The target is a DUF6876 domain-containing protein, or possibly one domain of it. The binder, an antibody Fv, meets it at a site made of a helical face, a short strand and neighbouring loops.

Target sequence: MTLSKSDLSQFYGTTAYHPWSILFRNMFLTDGAKHVAEEGNAYWLMDAIASHQPDCLKHQMLREIQFWKLERKGNGAVLTCKKDSGHKPTVRQEIEFTDFPLDEIALYVAPIDDRRYVIMLPTEN

Starting design: VH: EVQLQESGPGLVQPSQSLSITCTVSGFSHTFKIDHWVRQSPGKGLEWLGVILQFGTTYYNAAFISRLSISKDNSKSQVFFKMNSLQTNDTAIYFCVRQNFHLRALYYWGQGTLVTVSA VL: DVLMTQTPLSLPVSLGDQASISCRSSQTIDLSPDSRNLEWYLQKPGQSPKLLIYKISERASGVPDRFSGSGSGTDFTLKISRVEAADLGVYYCFQSKSLPLTFGGGTKLEIK

Modelled complex:
Amino acid sequence: MTLSKSDLSQFYGTTAYHPWSILFRNMFLTDGAKHVAEEGNAYWLMDAIASHQPDCLKHQMLREIQFWKLERKGNGAVLTCKKDSGHKPTVRQEIEFTDFPLDEIALYVAPIDDRRYVIMLPTEN
Amino acid sequence: EVQLQESGPGLVQPSQSLSITCTVSGFSHTFKIDHWVRQSPGKGLEWLGVILQFGTTYYNAAFISRLSISKDNSKSQVFFKMNSLQTNDTAIYFCVRQNFHLRALYYWGQGTLVTVSA
Amino acid sequence: DVLMTQTPLSLPVSLGDQASISCRSSQTIDLSPDSRNLEWYLQKPGQSPKLLIYKISERASGVPDRFSGSGSGTDFTLKISRVEAADLGVYYCFQSKSLPLTFGGGTKLEIK
């Protein structure tokens, strides 16, 4: 099954917070984010977002909410994280090669509690 | 293409420490998650530990009291140190970089043989 | 620790035969897409292990389609439909669901 933009509109809340990696034990996915990872073959994207968290969480605004975006560029993509829609990216990472099926996707990261964070679709916020 | 090369001492005496440097070349701009694995006739392949992009480590509990993994991303190097070696630590030691997209142990070094002998 | 038990330990074949290698885990490997943490590696003499299959059934780049992985729960299988000389060596299964990550004991595929 291939990920489509229309599938994403179905996600406006979540039934659970889903773990996905023993390497990122304090990170979780909503139903929508899990759908992206599975149908887009994009668990690597969740890994990338999780890998940046030690640096991201040094910034007070990023402990409250993070605005992630993946944009296709040629054969690859650019992954960015912003503190706010009007700010320059705090994180910018080039992805050399990807077959991610959409031209772009936005994901948010927000705290569940003092130590745990969740990746979600904007519509699930 | 990503290539890994281990550099270690070859021969170590019992009770001494082992230090191995893994140098990574040809890497992409993706995240760097590096594992250490050893291979011995008695125990086959054993996973020893992993270091994540920014230094978080997880160790096999059997080795945690004497194992330390660190890295220098600016030099593309990963460092393995194991204390208090005994003869049953004789093995080929591999550094392994996880493939970012496959999330699997894809890029293996050639391994370095470490012999622990009195 | 999750124990990975492979059978057989040695599998003699003739070239062109079908081969089947079993891997059994001491705990259920989660079979949902986010937890498909079972891989197969081939180690040829004098070489490092090379990834063949990840996520139970996905072939790594360059791996021929005569290799197939399958399984669920605690029981996993690697099949080779037509063995070639290049397929000889030791096959290892590997789980990444629980720390420590663990390999099977290996299955040596060799000529009769």

All structures and binding effects here are computational inferences, not observations. H: and L: mark the binder's heavy and light chains, each numbered sequentially, and unprefixed residues belong to the target. Each variant is made from, and compared with, the best design so far, called the parent sequence.

We begin with H:Phe100Glu + L:Ser96Asn. In CDR-H3, H:Phe100 rests against Trp44, Ala48 and Ile95, while L:Ser96 in CDR-L3 grazes Ile22. Is this variant predicted to be a poorer binder than the parent sequence? Yes, a poorer binder. The glutamate keeps only Trp44, L:Asn96 still grazes Ile22, and the pose shifts, costing H:His101 its hydrogen bond to the Phe97 backbone. A charge probably suits this hydrophobic patch badly.

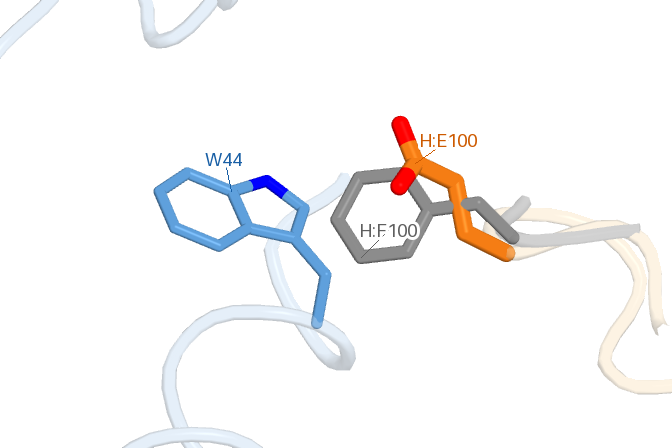
H:Phe100Glu beside Trp44, with the old binder overlaid on the new pose; close-ups show old side chains gray, new ones orange and target residues blue. These views use one predicted model apiece and draw its polar contacts as dashes; the text goes by what most predictions agree on, which may be fewer bonds.

Next comes H:Ile33Leu + H:Tyr58Asn. Both original residues lean on Leu23, and H:Tyr58, in CDR-H2, also hydrogen-bonds to its backbone and touches Arg25. True or false: the modelled variant no longer binds as well as the parent sequence. True, it binds far less well. Both replacements only brush Leu23, and H:Leu52 loses it too, suggesting a loosened hold on this loop.

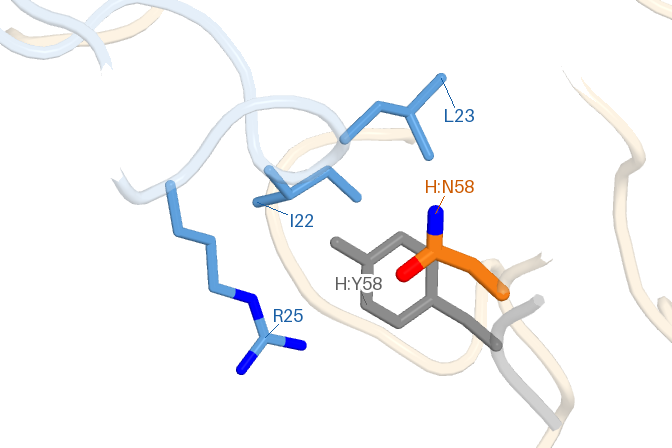
H:Tyr58Asn with Ile22, Leu23 and Arg25.

In H:His29Tyr + H:Arg103Asn, the CDR-H1 histidine only skims Glu96, whereas the CDR-H3 arginine lies against Tyr43 and forms a salt bridge with Asp47. What, is the predicted consequence for binding? Decline, and a steep one. No reliable pose emerges. Asparagine is short and neutral, so losing the salt bridge is a plausible cause, though the other mutation may contribute.

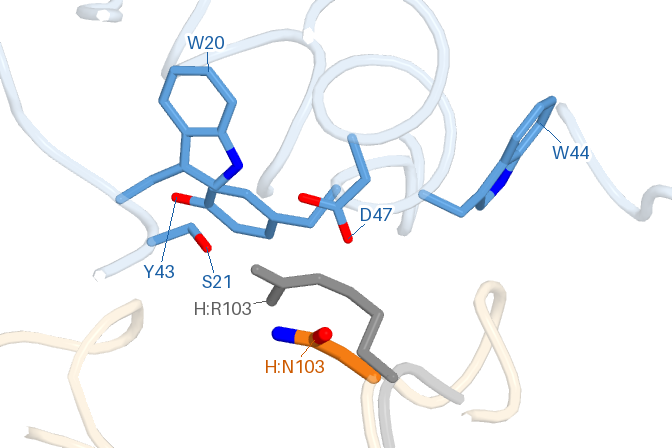
H:Arg103Asn with Tyr43, Trp44 and Asp47.

H:Tyr58Glu + H:Arg103Lys replaces the tyrosine at Leu23 and Arg25 and the arginine paired with Asp47. Which is expected to bind more strongly, variant or parent sequence? The parent sequence, by far. The variant cannot be placed with confidence. Lysine keeps the charge but lacks arginine's flat, hydrogen-bonding guanidinium group, which may matter here, as may the loss of the tyrosine's contacts.

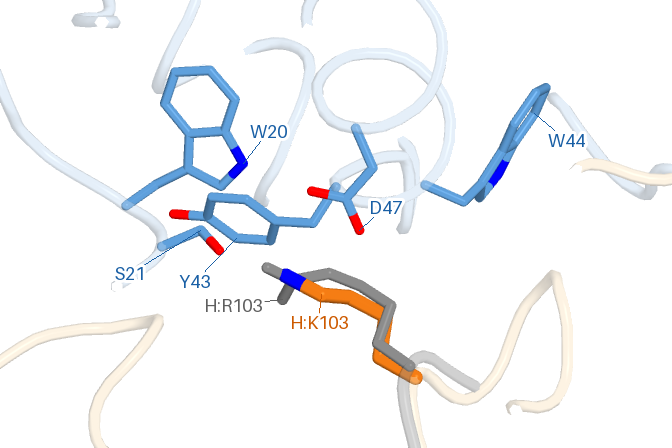
H:Arg103Lys with Tyr43, Trp44 and Asp47.

H:Tyr58Phe + L:Asp34Phe removes the hydroxyl from the tyrosine bonded to the Leu23 backbone and replaces a CDR-L1 aspartate that touches Tyr43. Does predicted binding drop? Yes, sharply. H:Phe58 keeps Leu23 but loses the hydrogen bond and Arg25, while L:Phe34 spreads over Trp20, Ser21, Ile22 and Arg25. The pose shifts, and H:His101 trades Trp44 and Phe97 for Asn41 and Asp99. The added bulk may pull the binder away from more useful contacts.

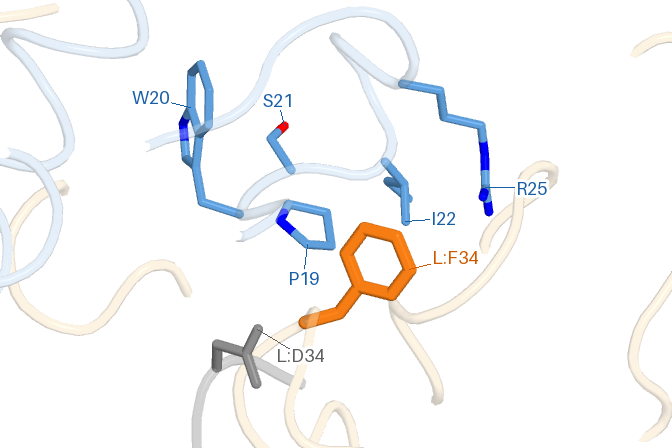
L:Asp34Phe with Trp20, Ser21, Ile22 and Arg25, the old binder overlaid on the new pose.

Consider H:His101Val + L:Leu99Tyr. The CDR-H3 histidine contacts Trp44 and Thr98 and hydrogen-bonds to the Phe97 backbone, and the CDR-L3 leucine sits on Ile22. Does the variant outperform the parent sequence in predicted binding? No, it underperforms badly, with no dependable pose. Valine's side chain cannot hydrogen-bond, which could explain this, but the two mutations cannot be separated.

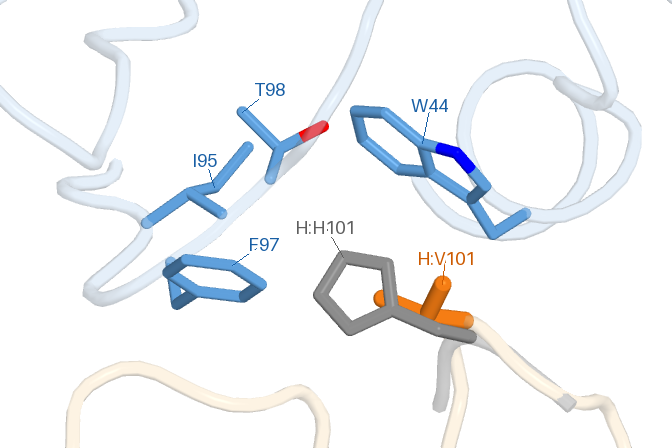
H:His101Val with Trp44, Ile95, Phe97 and Thr98.

H:Ser28Asn + H:Tyr58Val changes a CDR-H1 serine that grazes Glu96, along with the tyrosine at Leu23 and Arg25. Is this variant computed to be a poorer binder? Yes, a poorer one. H:Asn28 has no lasting contact, although H:Phe27 now meets Glu96, and H:Val58 scarcely reaches Leu23. The likely cost is giving up the tyrosine's interactions with nothing in their place.

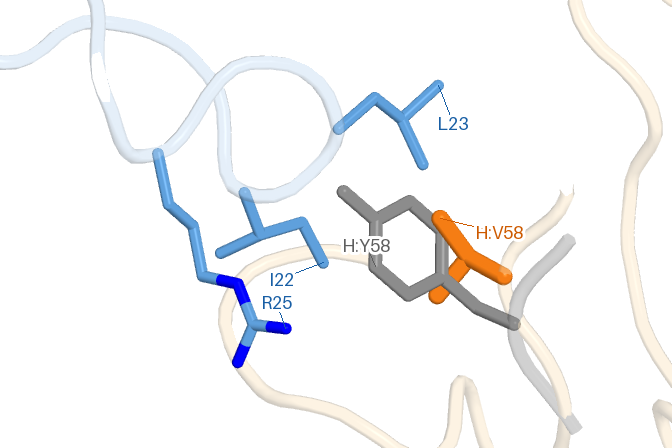
H:Tyr58Val with Ile22, Leu23 and Arg25.

Now take H:Phe31Val + L:Pro33Val. The CDR-H1 phenylalanine covers Ala48, Ser51, His52 and Gln93, and the CDR-L1 proline touches Glu38. True or false: the variant is predicted to bind less well than the parent sequence. False; it binds better, and becomes the parent sequence. H:Val31 keeps only Ala48, L:Val33 makes no steady contact, and H:His29 gains Glu94. The contacts do not explain the gain, though a smaller residue might sit more comfortably against the helix.

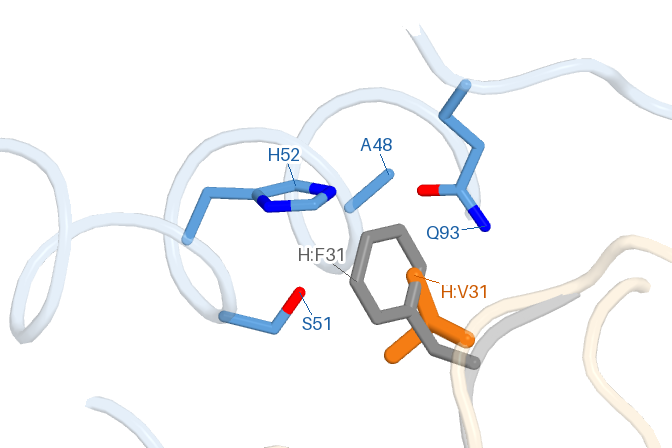
H:Phe31Val with Ala48, Ser51, His52 and Gln93.

In H:Tyr58Asp + L:Leu99Phe, the tyrosine being replaced touches Leu23 and bonds to its backbone, and the leucine rests on Ile22. What verdict describes the computed effect on binding? Improvement, so both mutations are carried forward. H:Asp58 forms a salt bridge with Arg25, L:Phe99 spans Ile22 and Leu23, and L:Asp34 moves from Tyr43 to Trp20. The pair may be complementary, with the ring covering Leu23 while the aspartate answers the nearby positive charge.

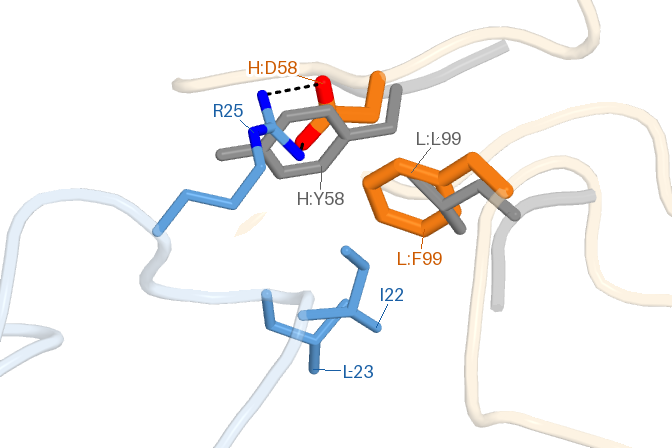
L:Leu99Phe and H:Tyr58Asp with Ile22, Leu23 and Arg25.

L:Leu31Pro alters a CDR-L1 residue with no steady hold on the target. Which is predicted to bind more strongly, variant or parent sequence? Neither; they look equivalent, and the parent sequence stays. The proline also stays clear of the target, which probably explains the tolerance, although H:His101 loses Thr98.

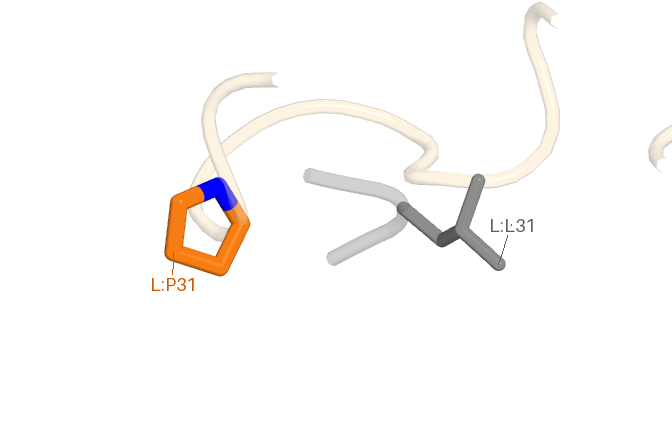
L:Leu31Pro, with the old binder overlaid on the new pose and no target residue close enough to draw.

H:Asp58Asn + H:Arg103Lys changes the residues that form salt bridges with Arg25 and Asp47. Does modelled binding drop? Yes, drastically, and no convincing pose is found. Asparagine removes the charge facing Arg25, and lysine again appears in a variant that cannot be placed. Either or both could be responsible.

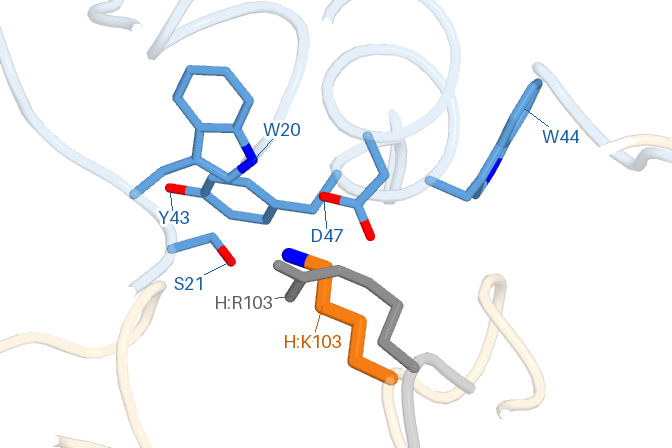
H:Arg103Lys with Tyr43, Trp44 and Asp47, the variant overlaid on the earlier design's pose.

H:Asp58Gln changes only the partner of Arg25. Is this variant expected to outperform the parent sequence? No, it underperforms. The neutral glutamine finds no stable contact, and a new touch between H:Phe54 and Pro54 does not compensate. Because this mutation stands alone, it is good evidence that the aspartate contributes, probably through its salt bridge.

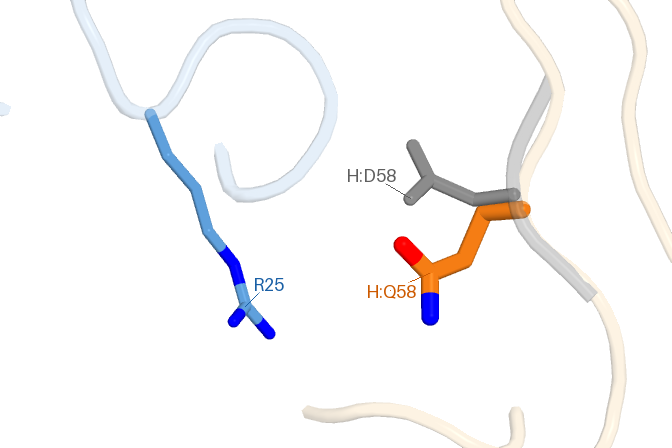
H:Asp58Gln with Arg25.

L:Lys97Arg + L:Ser98Tyr replaces two CDR-L3 residues that only brush Ile22. Is the variant a poorer binder in the prediction? No, an equivalent one, and the parent sequence is kept. Both new side chains still just brush Ile22, so their extra bulk presumably lies outside the interface.

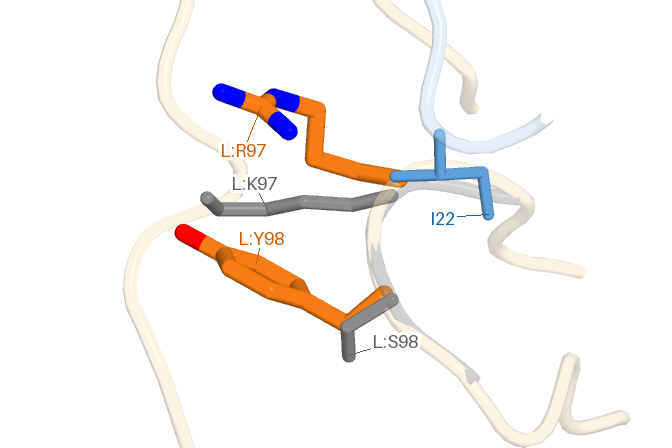
L:Lys97Arg and L:Ser98Tyr with Ile22.

H:Gln53His replaces a CDR-H2 glutamine that skims Ser51. True or false: the variant is expected to bind less well than the parent sequence. False; it binds better, and the mutation is kept. The histidine makes no lasting contact itself, but H:Val31 exchanges Ala48 for His52, and H:Phe54 gains Pro54. The benefit seems indirect, perhaps a reseating of neighbouring residues along the helix.

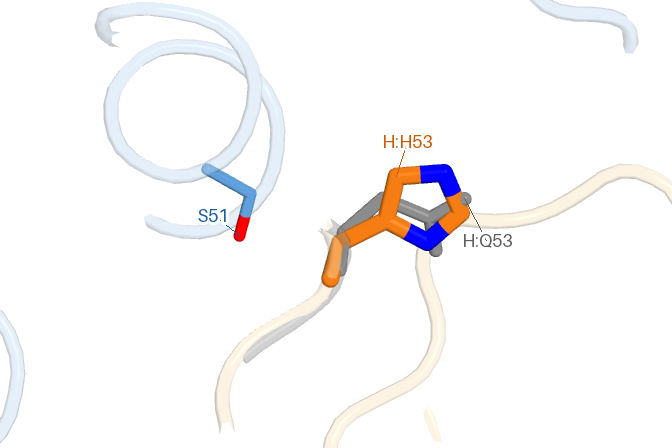
H:Gln53His with Ser51.

The best design overall carries H:Phe31Val + H:Gln53His + H:Tyr58Asp + L:Pro33Val + L:Leu99Phe. It is predicted to bind far better than the start, with a confidently modelled interface.

Final design: VH: EVQLQESGPGLVQPSQSLSITCTVSGFSHTVKIDHWVRQSPGKGLEWLGVILHFGTTDYNAAFISRLSISKDNSKSQVFFKMNSLQTNDTAIYFCVRQNFHLRALYYWGQGTLVTVSA VL: DVLMTQTPLSLPVSLGDQASISCRSSQTIDLSVDSRNLEWYLQKPGQSPKLLIYKISERASGVPDRFSGSGSGTDFTLKISRVEAADLGVYYCFQSKSFPLTFGGGTKLEIK

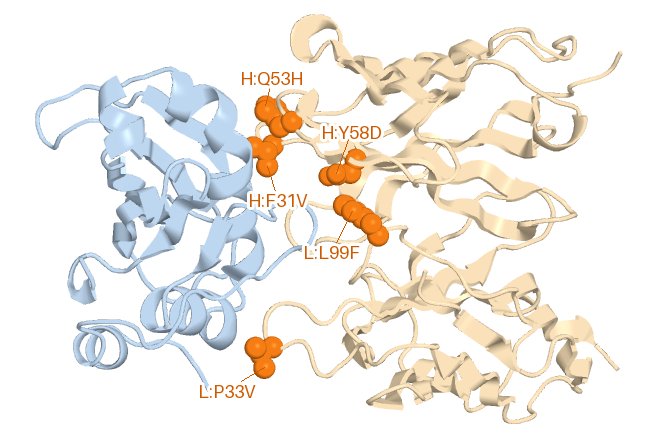
The whole final complex, with the target pale blue, the binder pale orange and side chains that differ from the start as orange spheres.

The predictions favor keeping the CDR-H3 core: hydrophobic H:Phe100 on Trp44, Ala48 and Ile95, H:His101 bonded to the Phe97 backbone, and H:Arg103 paired with Asp47. Every variant that changes one of these fares worse, although each also carries a second mutation.

On the loop from Ile22 to Arg25, they favor hydrophobic cover from H:Ile33, H:Val50, H:Leu52 and L:Phe99, with H:Asp58 facing Arg25. Around Ser51 to Asp55, they favor small H:Val31 and aromatic H:Phe54, with H:His53 helping indirectly. The peripheral L:31, L:97 and L:98 tolerate the mutations tried.

They argue against a charge at H:100, lysine or asparagine at H:103, a bulky ring at L:34, and a neutral amide at H:58. Overall, they favor a well-covered hydrophobic surface with opposite charges placed against Arg25 and Asp47.